The surface in question is a mixed face of a small, strand-rich protein, where greasy side chains from strands and loops lie beside an asparagine pair and several basic residues. The target is a DUF2187 domain-containing protein from Secundilactobacillus, and the binder is a nanobody. Structures and outcomes here are all computed, and none is a laboratory measurement of binding.

Target sequence: MQKFQQGELVRYESAEELQGPVIGKVIQVLQSNVVIEVLNFYFKDRQRVSELNFVITACPTELKSLRVINYGN
Starting nanobody: EVQLVESGGGLVQAGGSLRLSCVASGIGASLDAMAWYRQPPGNERDWVATIVQEETLYADSVKGRFTVSRDNAKNTLYLQMNSLEPEDTATYYCWDLLREIWGQGTLVTVSS

Modelled complex:
Amino acid sequence: MQKFQQGELVRYESAEELQGPVIGKVIQVLQSNVVIEVLNFYFKDRQRVSELNFVITACPTELKSLRVINYGN
Amino acid sequence: EVQLVESGGGLVQAGGSLRLSCVASGIGASLDAMAWYRQPPGNERDWVATIVQEETLYADSVKGRFTVSRDNAKNTLYLQMNSLEPEDTATYYCWDLLREIWGQGTLVTVSS
């Protein structure tokens, strides 16, 4: 099973880039990275998110799939 | 710290309607990125609906029957459930996607 797929909602967290987590939608899965469109973010990050044009290229380790909150996984 | 409290669950006949509420409280509480999940008896917790900013998303099984909305003045998230079926029987939870906080859950039982 692939870890992420296009259209999937994810939580993105990177302490190096942003103050808080981002809710994003996967728009492209690459060999080593996942490209997400930013849907929601902490207000303090608004300038940085705007500079990124609401697109983040993330490592899979920075992402958590919101649909895998099922406890049977 | 933010807390979420669900209410509005109960026993309802198939075909009926219920509206669930989730009240958010505490310093920094907001409803910008929220979801509803449900856990049917003997099963795992399943995603129901999400509201992020102005975008709403629904699981296929509830599209057209359930509507998520919020009232920011009351810090309350709603789930309007119409045309209920016995398969909708579950404990319903609200979830803050950014803070990863669950509510305690409210039980909905749909009888045939």

Numbering is sequential along each chain, not an antibody scheme. On the target, Leu9, Arg11, Val22, Ile23, Lys25, Leu39, Asn40 and Lys64 come from strands, while Pro21, Phe41, Tyr42, Leu66, Ile69 and Asn70 come from loops. The starting nanobody is the first reference. The model does not place it reliably, so its contacts are unknown.

Trial 1 makes the replacements Val52Ile + Leu98Tyr, in the binder's CDR2 and CDR3. What the old residues touch is unresolved. The pair is predicted to be deleterious, and the reference stays. The new placement is equally uncertain; tyrosine's added bulk and hydroxyl may suit position 98 poorly, but no contact shows it.

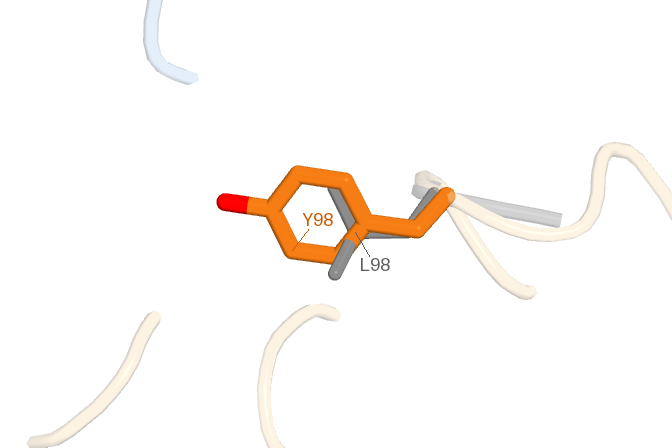
Leu98Tyr, with the old side chain gray, the new one orange and the target's residues blue; the old binder is laid onto the new pose, and no target residue is close enough to be drawn. These views use one predicted model apiece and draw its polar contacts as dashes; the description keeps to bonds found in a majority of the models.

Trial 2 is a single replacement in CDR2, Gln53Thr, again with no dependable contacts for the old glutamine. The variant is less likely to bind than the reference, by the model, and is dropped. Threonine is shorter and lacks the amide, so lost reach is a possible reason, though an unproven one.

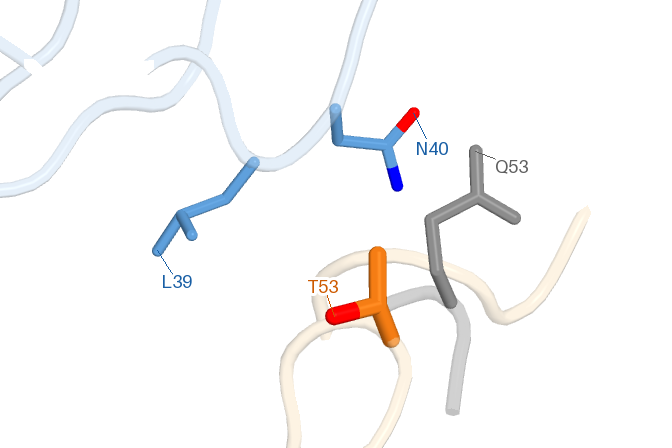
Gln53Thr, drawn with target residues Leu39 and Asn40.

Trial 3 combines Asp32Ala in CDR1 with Glu55Lys in CDR2, removing one negative charge and reversing another. Neither original residue has a resolved partner. The calculation disfavors the pair, and the reference is unchanged. A lysine may sit badly near a target surface that carries basic residues, but the unsettled pose cannot confirm this.

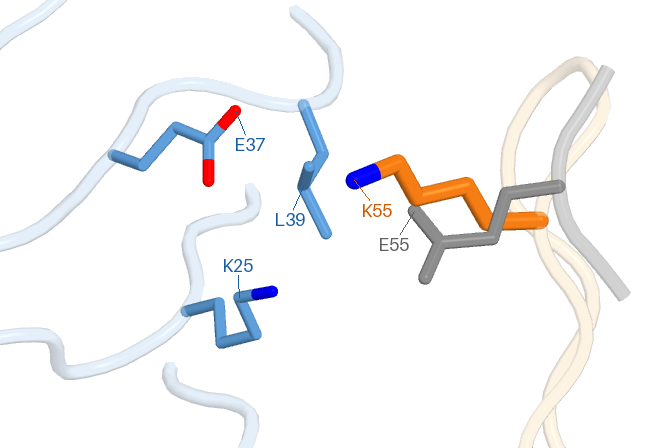
Glu55Lys, drawn with target residues Lys25, Glu37 and Leu39.

Trial 4 tests Leu57Asn + Leu98Arg, exchanging a leucine in CDR2 and another in CDR3 for polar side chains. The leucines' contacts are not known. Against the reference, this variant is predicted to be deleterious and is not kept. Losing greasy surface is a plausible cost, but the two changes cannot be separated.

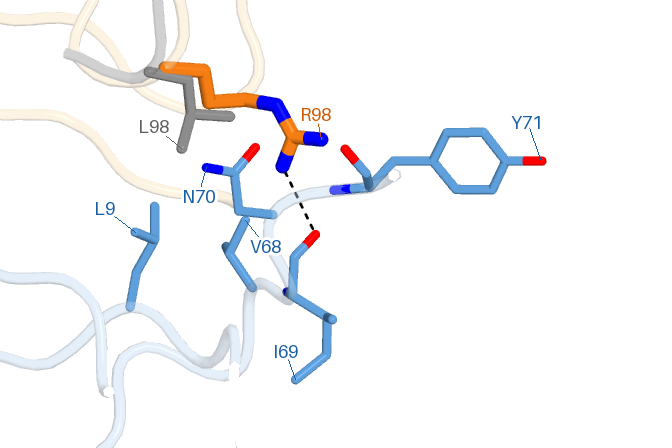
Leu98Arg, with the old binder laid onto the new pose and target residues Leu9, Val68, Ile69, Asn70 and Tyr71 drawn.

Trial 5 pairs Glu55Gly in CDR2 with Leu98Glu in CDR3: one side chain is removed and a nonpolar one becomes acidic. The model gives no reliable contacts before or after. It rates the variant less likely to bind, so the reference remains. A charge at 98 may be costly to bury, if that position is indeed buried.

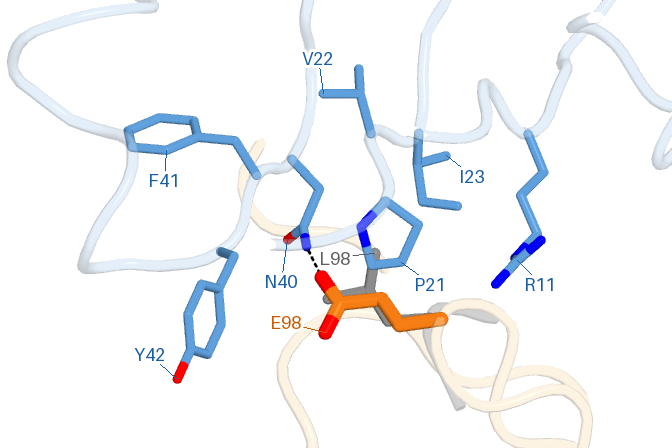
Leu98Glu, drawn with target residues Arg11, Pro21, Val22, Ile23, Asn40, Phe41 and Tyr42.

Trial 6 brings in Val52Gln + Leu97Thr, making one position in CDR2 and one in CDR3 more polar. The old valine and leucine have no resolved contacts. The change is disfavored by the calculation and goes no further. Reduced nonpolar character is the common thread, though the structure cannot say which replacement matters.

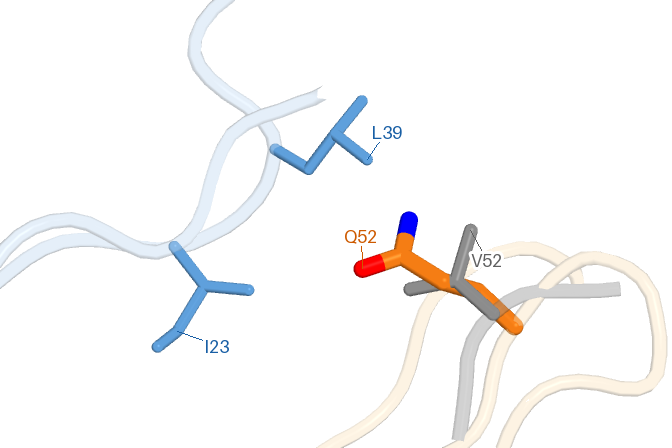
Val52Gln, with the old binder laid onto the new pose and target residues Ile23 and Leu39 drawn.

Trial 7 joins Asp32Ser in CDR1 to Leu97Phe in CDR3, so a charge disappears and an aromatic ring arrives. Contacts of the originals remain unresolved. Once more the reference is kept, since the variant is predicted to be deleterious. Without a settled pose, the result has no clear structural explanation.

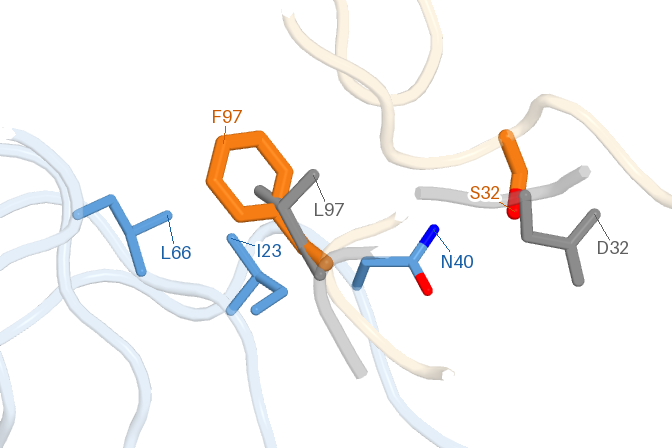
Asp32Ser + Leu97Phe, drawn with target residues Ile23, Asn40 and Leu66.

Trial 8 makes one replacement in CDR1, Ala33Ser, adding a hydroxyl where the reference has a plain methyl group of unknown surroundings. It is predicted to be beneficial and becomes the new reference. The binder now has a usable pose, in which Ser33 hydrogen-bonds to the target's Asn40. That polar match probably contributes, and no second edit confuses the credit.

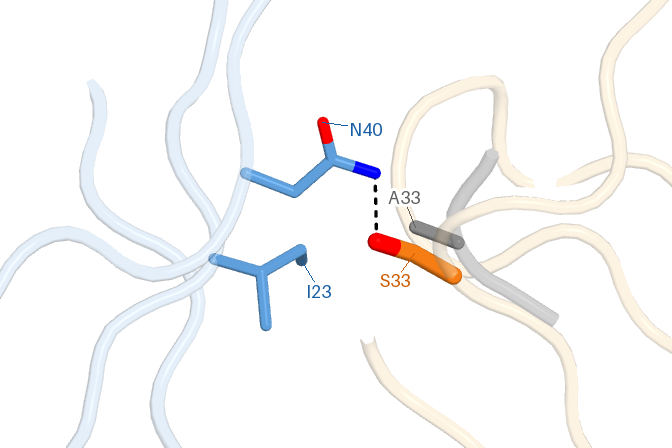
Ala33Ser, drawn with target residues Ile23 and Asn40.

Trial 9 turns to CDR3 with Leu97Asp + Leu98Ala. In the reference, Leu97 lies against Ile23 and Leu66, while Leu98 nestles among Pro21, Val22, Ile23 and Tyr42 and its backbone hydrogen-bonds to Arg11. The calculation strongly disfavors the pair, and Ser33 stays in an otherwise unchanged reference. No reliable contact survives at either position, which fits a charge and a shortened side chain replacing two greasy ones.

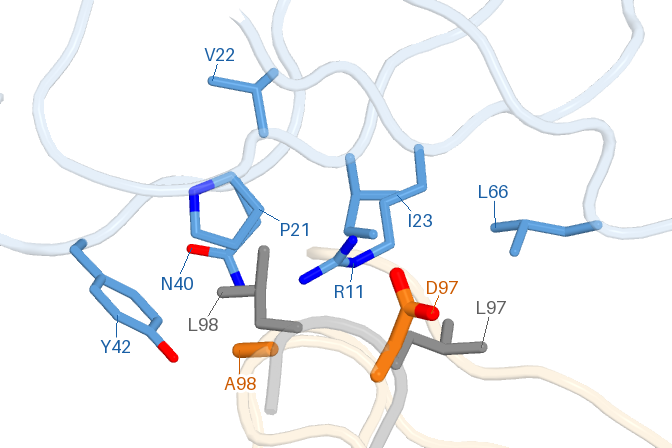
Leu97Asp + Leu98Ala, with the variant laid onto the earlier design's pose and target residues Arg11, Pro21, Val22, Ile23, Asn40, Tyr42 and Leu66 drawn.

Trial 10 applies Ser33Thr + Arg99Lys. The old Ser33 hydrogen-bonds to Asn40 from CDR1, and Arg99 in CDR3 rests against Tyr42. The variant is less likely to bind than the reference, by the model, and is set aside. Both contacts drop out of view as the pose becomes unreliable. Threonine's extra methyl may crowd the site, but the lysine could equally be responsible.

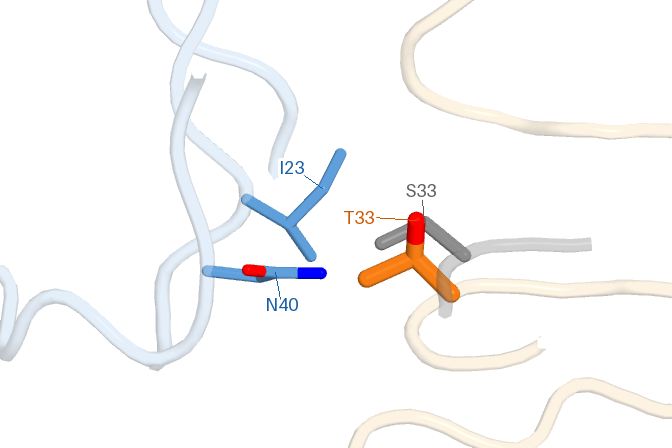
Ser33Thr, drawn with target residues Ile23 and Asn40.

Trial 11 introduces Ser30Asn in CDR1 and Gln53Arg in CDR2. Ser30 has no steady contact; Gln53 lies on Leu39 and its side chain hydrogen-bonds to that residue's backbone. The pair is strongly favored by the calculation, and both replacements enter the reference. Asn30 gains a hydrogen bond to Asn40, while Arg53 keeps both of glutamine's contacts. The pose also shifts: Asp32 now meets Asn40, Ser33 meets Ile23 and Trp95 meets Tyr71, while Leu57 leaves Leu9. The new polar contact is a likely help, but the gain belongs to the pair.

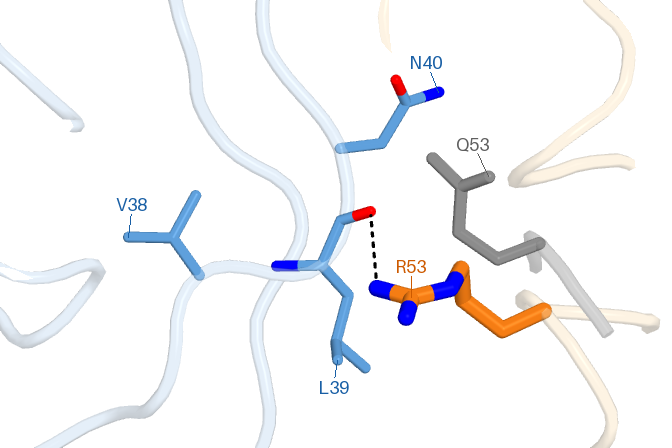
Gln53Arg, drawn with target residues Val38, Leu39 and Asn40.

Trial 12 tries two conservative changes in CDR2, Val52Ile + Arg53Lys. Val52 sits against Leu9, Ile23 and Leu39, and Arg53 holds Leu39 by packing and by a side-chain hydrogen bond to its backbone. The outcome is predicted to be deleterious, so the reference stands. Ile52 keeps all its neighbors, but Lys53 loses the hydrogen bond, and Trp95 loses Tyr71. The missing bond is a reasonable suspect, not a proven one.

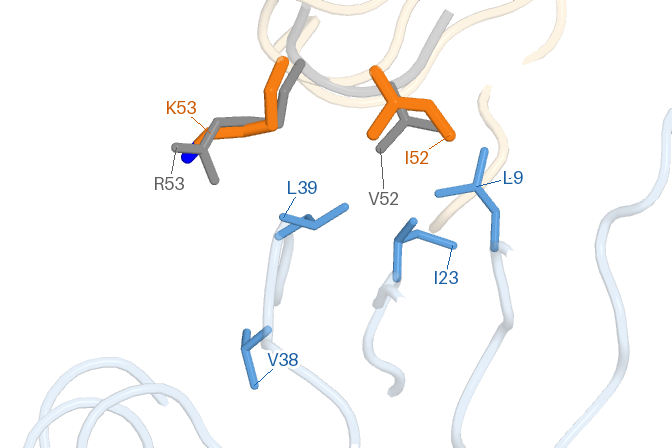
Val52Ile + Arg53Lys, drawn with target residues Leu9, Ile23, Val38 and Leu39.

Trial 13 makes Glu55Ile + Leu57Gly, also in CDR2. Glu55 forms a salt bridge with Lys25, and Leu57 has only a marginal contact with Leu9. Despite the lost salt bridge, the variant is more likely to bind, by the model, and becomes the reference. Ile55 settles on Leu9 and Asn70, and Gly57 just reaches Val68. In the shifted pose Trp47 and Thr50 also meet Val68, while Trp95 and Trp102 leave Tyr71. Nonpolar contact with Leu9 may outweigh the lost charge pair, though the share owed to Gly57 is unknown.

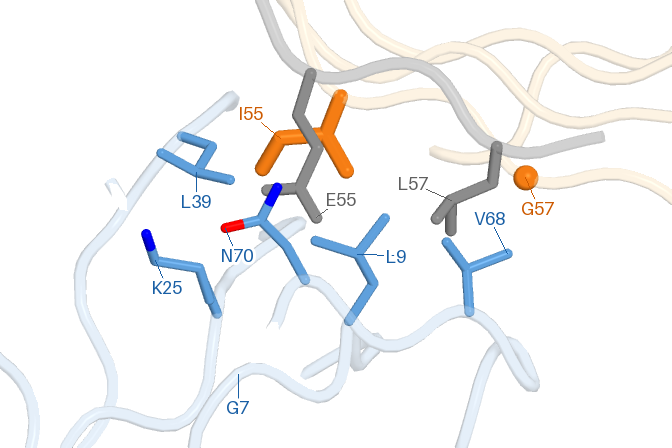
Glu55Ile + Leu57Gly, drawn with target residues Gly7, Leu9, Lys25, Leu39, Val68 and Asn70.

Trial 14 is a lone replacement in CDR3, Leu98Trp. Leu98 is surrounded by Pro21, Val22, Ile23, Asn40, Phe41 and Tyr42, with its backbone hydrogen-bonded to Arg11. The calculation strongly disfavors tryptophan here, and leucine remains in the reference. Trp98 keeps the backbone bond and adds a side-chain one to the backbone of Pro21, but loses Val22, Asn40 and Phe41. Elsewhere, Arg53 reaches Asn40, Trp47 reaches Arg67 and Glu100 pairs with Lys64, yet Asn30 and Asp32 lose Asn40 and Leu97 loses Ile23. The larger side chain probably fits this pocket poorly.

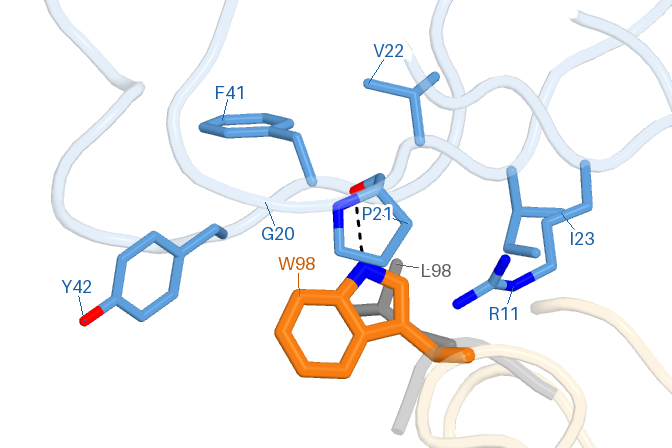
Leu98Trp, drawn with target residues Arg11, Gly20, Pro21, Val22, Ile23, Phe41 and Tyr42.

Trial 15 combines Asp32Ile in CDR1 with Leu97Phe in CDR3. Asp32 lies against Asn40; Leu97 covers Ile23 and Leu66, and its backbone hydrogen-bonds to Arg11. The pair is predicted to be beneficial, and both replacements join the reference. Each newcomer keeps its predecessor's listed contacts, while the shifted pose loses Thr50 on Val68, Val52 on Ile23 and Ile55 on Asn70. The contact list therefore does not explain the gain; greater nonpolar bulk at both positions is one possibility.

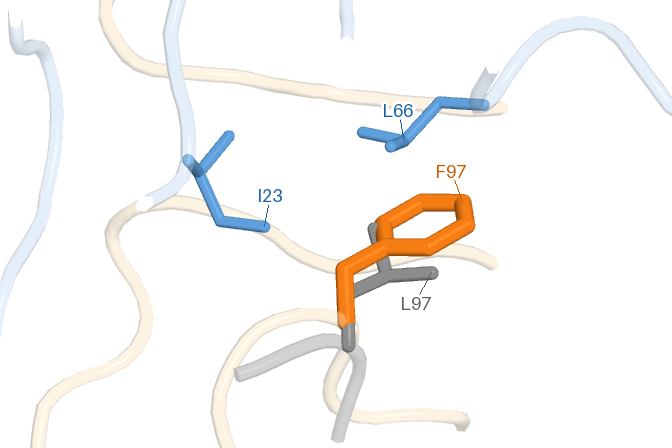
Leu97Phe, drawn with target residues Ile23 and Leu66.

Trial 16 tests Val52Tyr + Leu98Thr, across CDR2 and CDR3. Val52 touches Leu9 and Leu39, and Leu98 retains its broad nonpolar setting and backbone bond to Arg11. The variant is much less likely to bind than the reference, by the model, and is rejected. Neither new residue has a dependable contact. A bulkier residue at 52 and a smaller, more polar one at 98 both plausibly hurt, but their shares are inseparable.

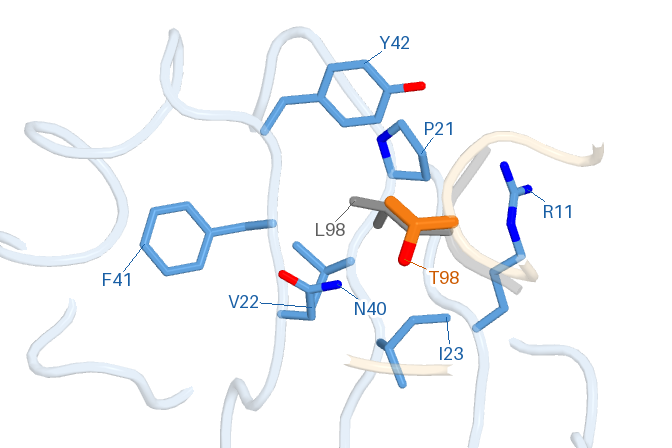
Leu98Thr, with the variant laid onto the earlier design's pose and target residues Arg11, Pro21, Val22, Ile23, Asn40, Phe41 and Tyr42 drawn.

The best design overall is the reference left by trial 15. It carries Ser30Asn, Asp32Ile, Ala33Ser, Gln53Arg, Glu55Ile, Leu57Gly and Leu97Phe, and the calculation strongly favors it over the start.

Final nanobody: EVQLVESGGGLVQAGGSLRLSCVASGIGANLISMAWYRQPPGNERDWVATIVREITGYADSVKGRFTVSRDNAKNTLYLQMNSLEPEDTATYYCWDFLREIWGQGTLVTVSS

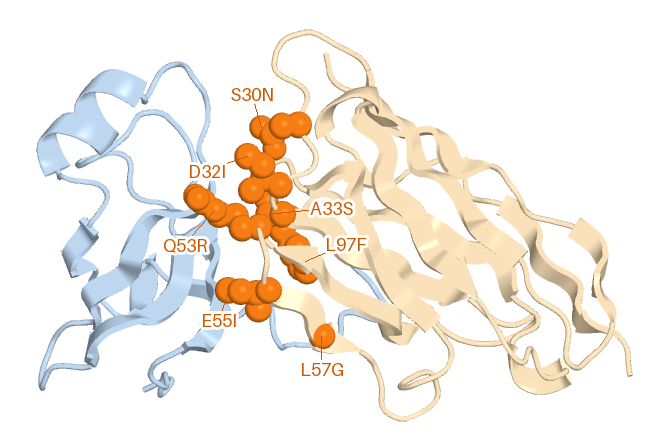
The whole final complex, with the target pale blue, the binder pale orange and the side chains that differ from the start shown as orange spheres.

What this target wants, as far as the predictions go, is a greasy CDR3 tip flanked by well-placed polar groups. Position 98 carries the center: leucine fits among Pro21, Val22, Ile23, Phe41 and Tyr42, and every substitute tried there fares worse, although only tryptophan is tested alone. Position 97 favors a nonpolar side chain against Ile23 and Leu66. Phenylalanine fails beside Ser32 in the early reference but succeeds beside Ile32 later, so its value may depend on context.

Around Asn40, the predictions favor serine at 33, the clearest single gain, and asparagine at 30, credited only jointly with Arg53. Isoleucine at 32 is likewise supported only as part of a pair. At 53, a side chain that can both cover Leu39 and hydrogen-bond to its backbone looks best; threonine alone is unfavorable, and lysine loses the bond in a losing pair. Valine at 52 is worth keeping against Leu9 and Leu39, since each paired change there fares worse. Isoleucine at 55 suits Leu9 better than an acid's salt bridge to Lys25 appears to, with the caveat that Gly57 arrives with it. In the final model, Glu100 also pairs with Arg11 and Lys64, a sensible acidic partner for basic residues, though no trial replaces it.

The predictions advise against charge, lost bulk or oversized rings at 98, against acid or added polarity at 97, and against assuming that similar residues are interchangeable.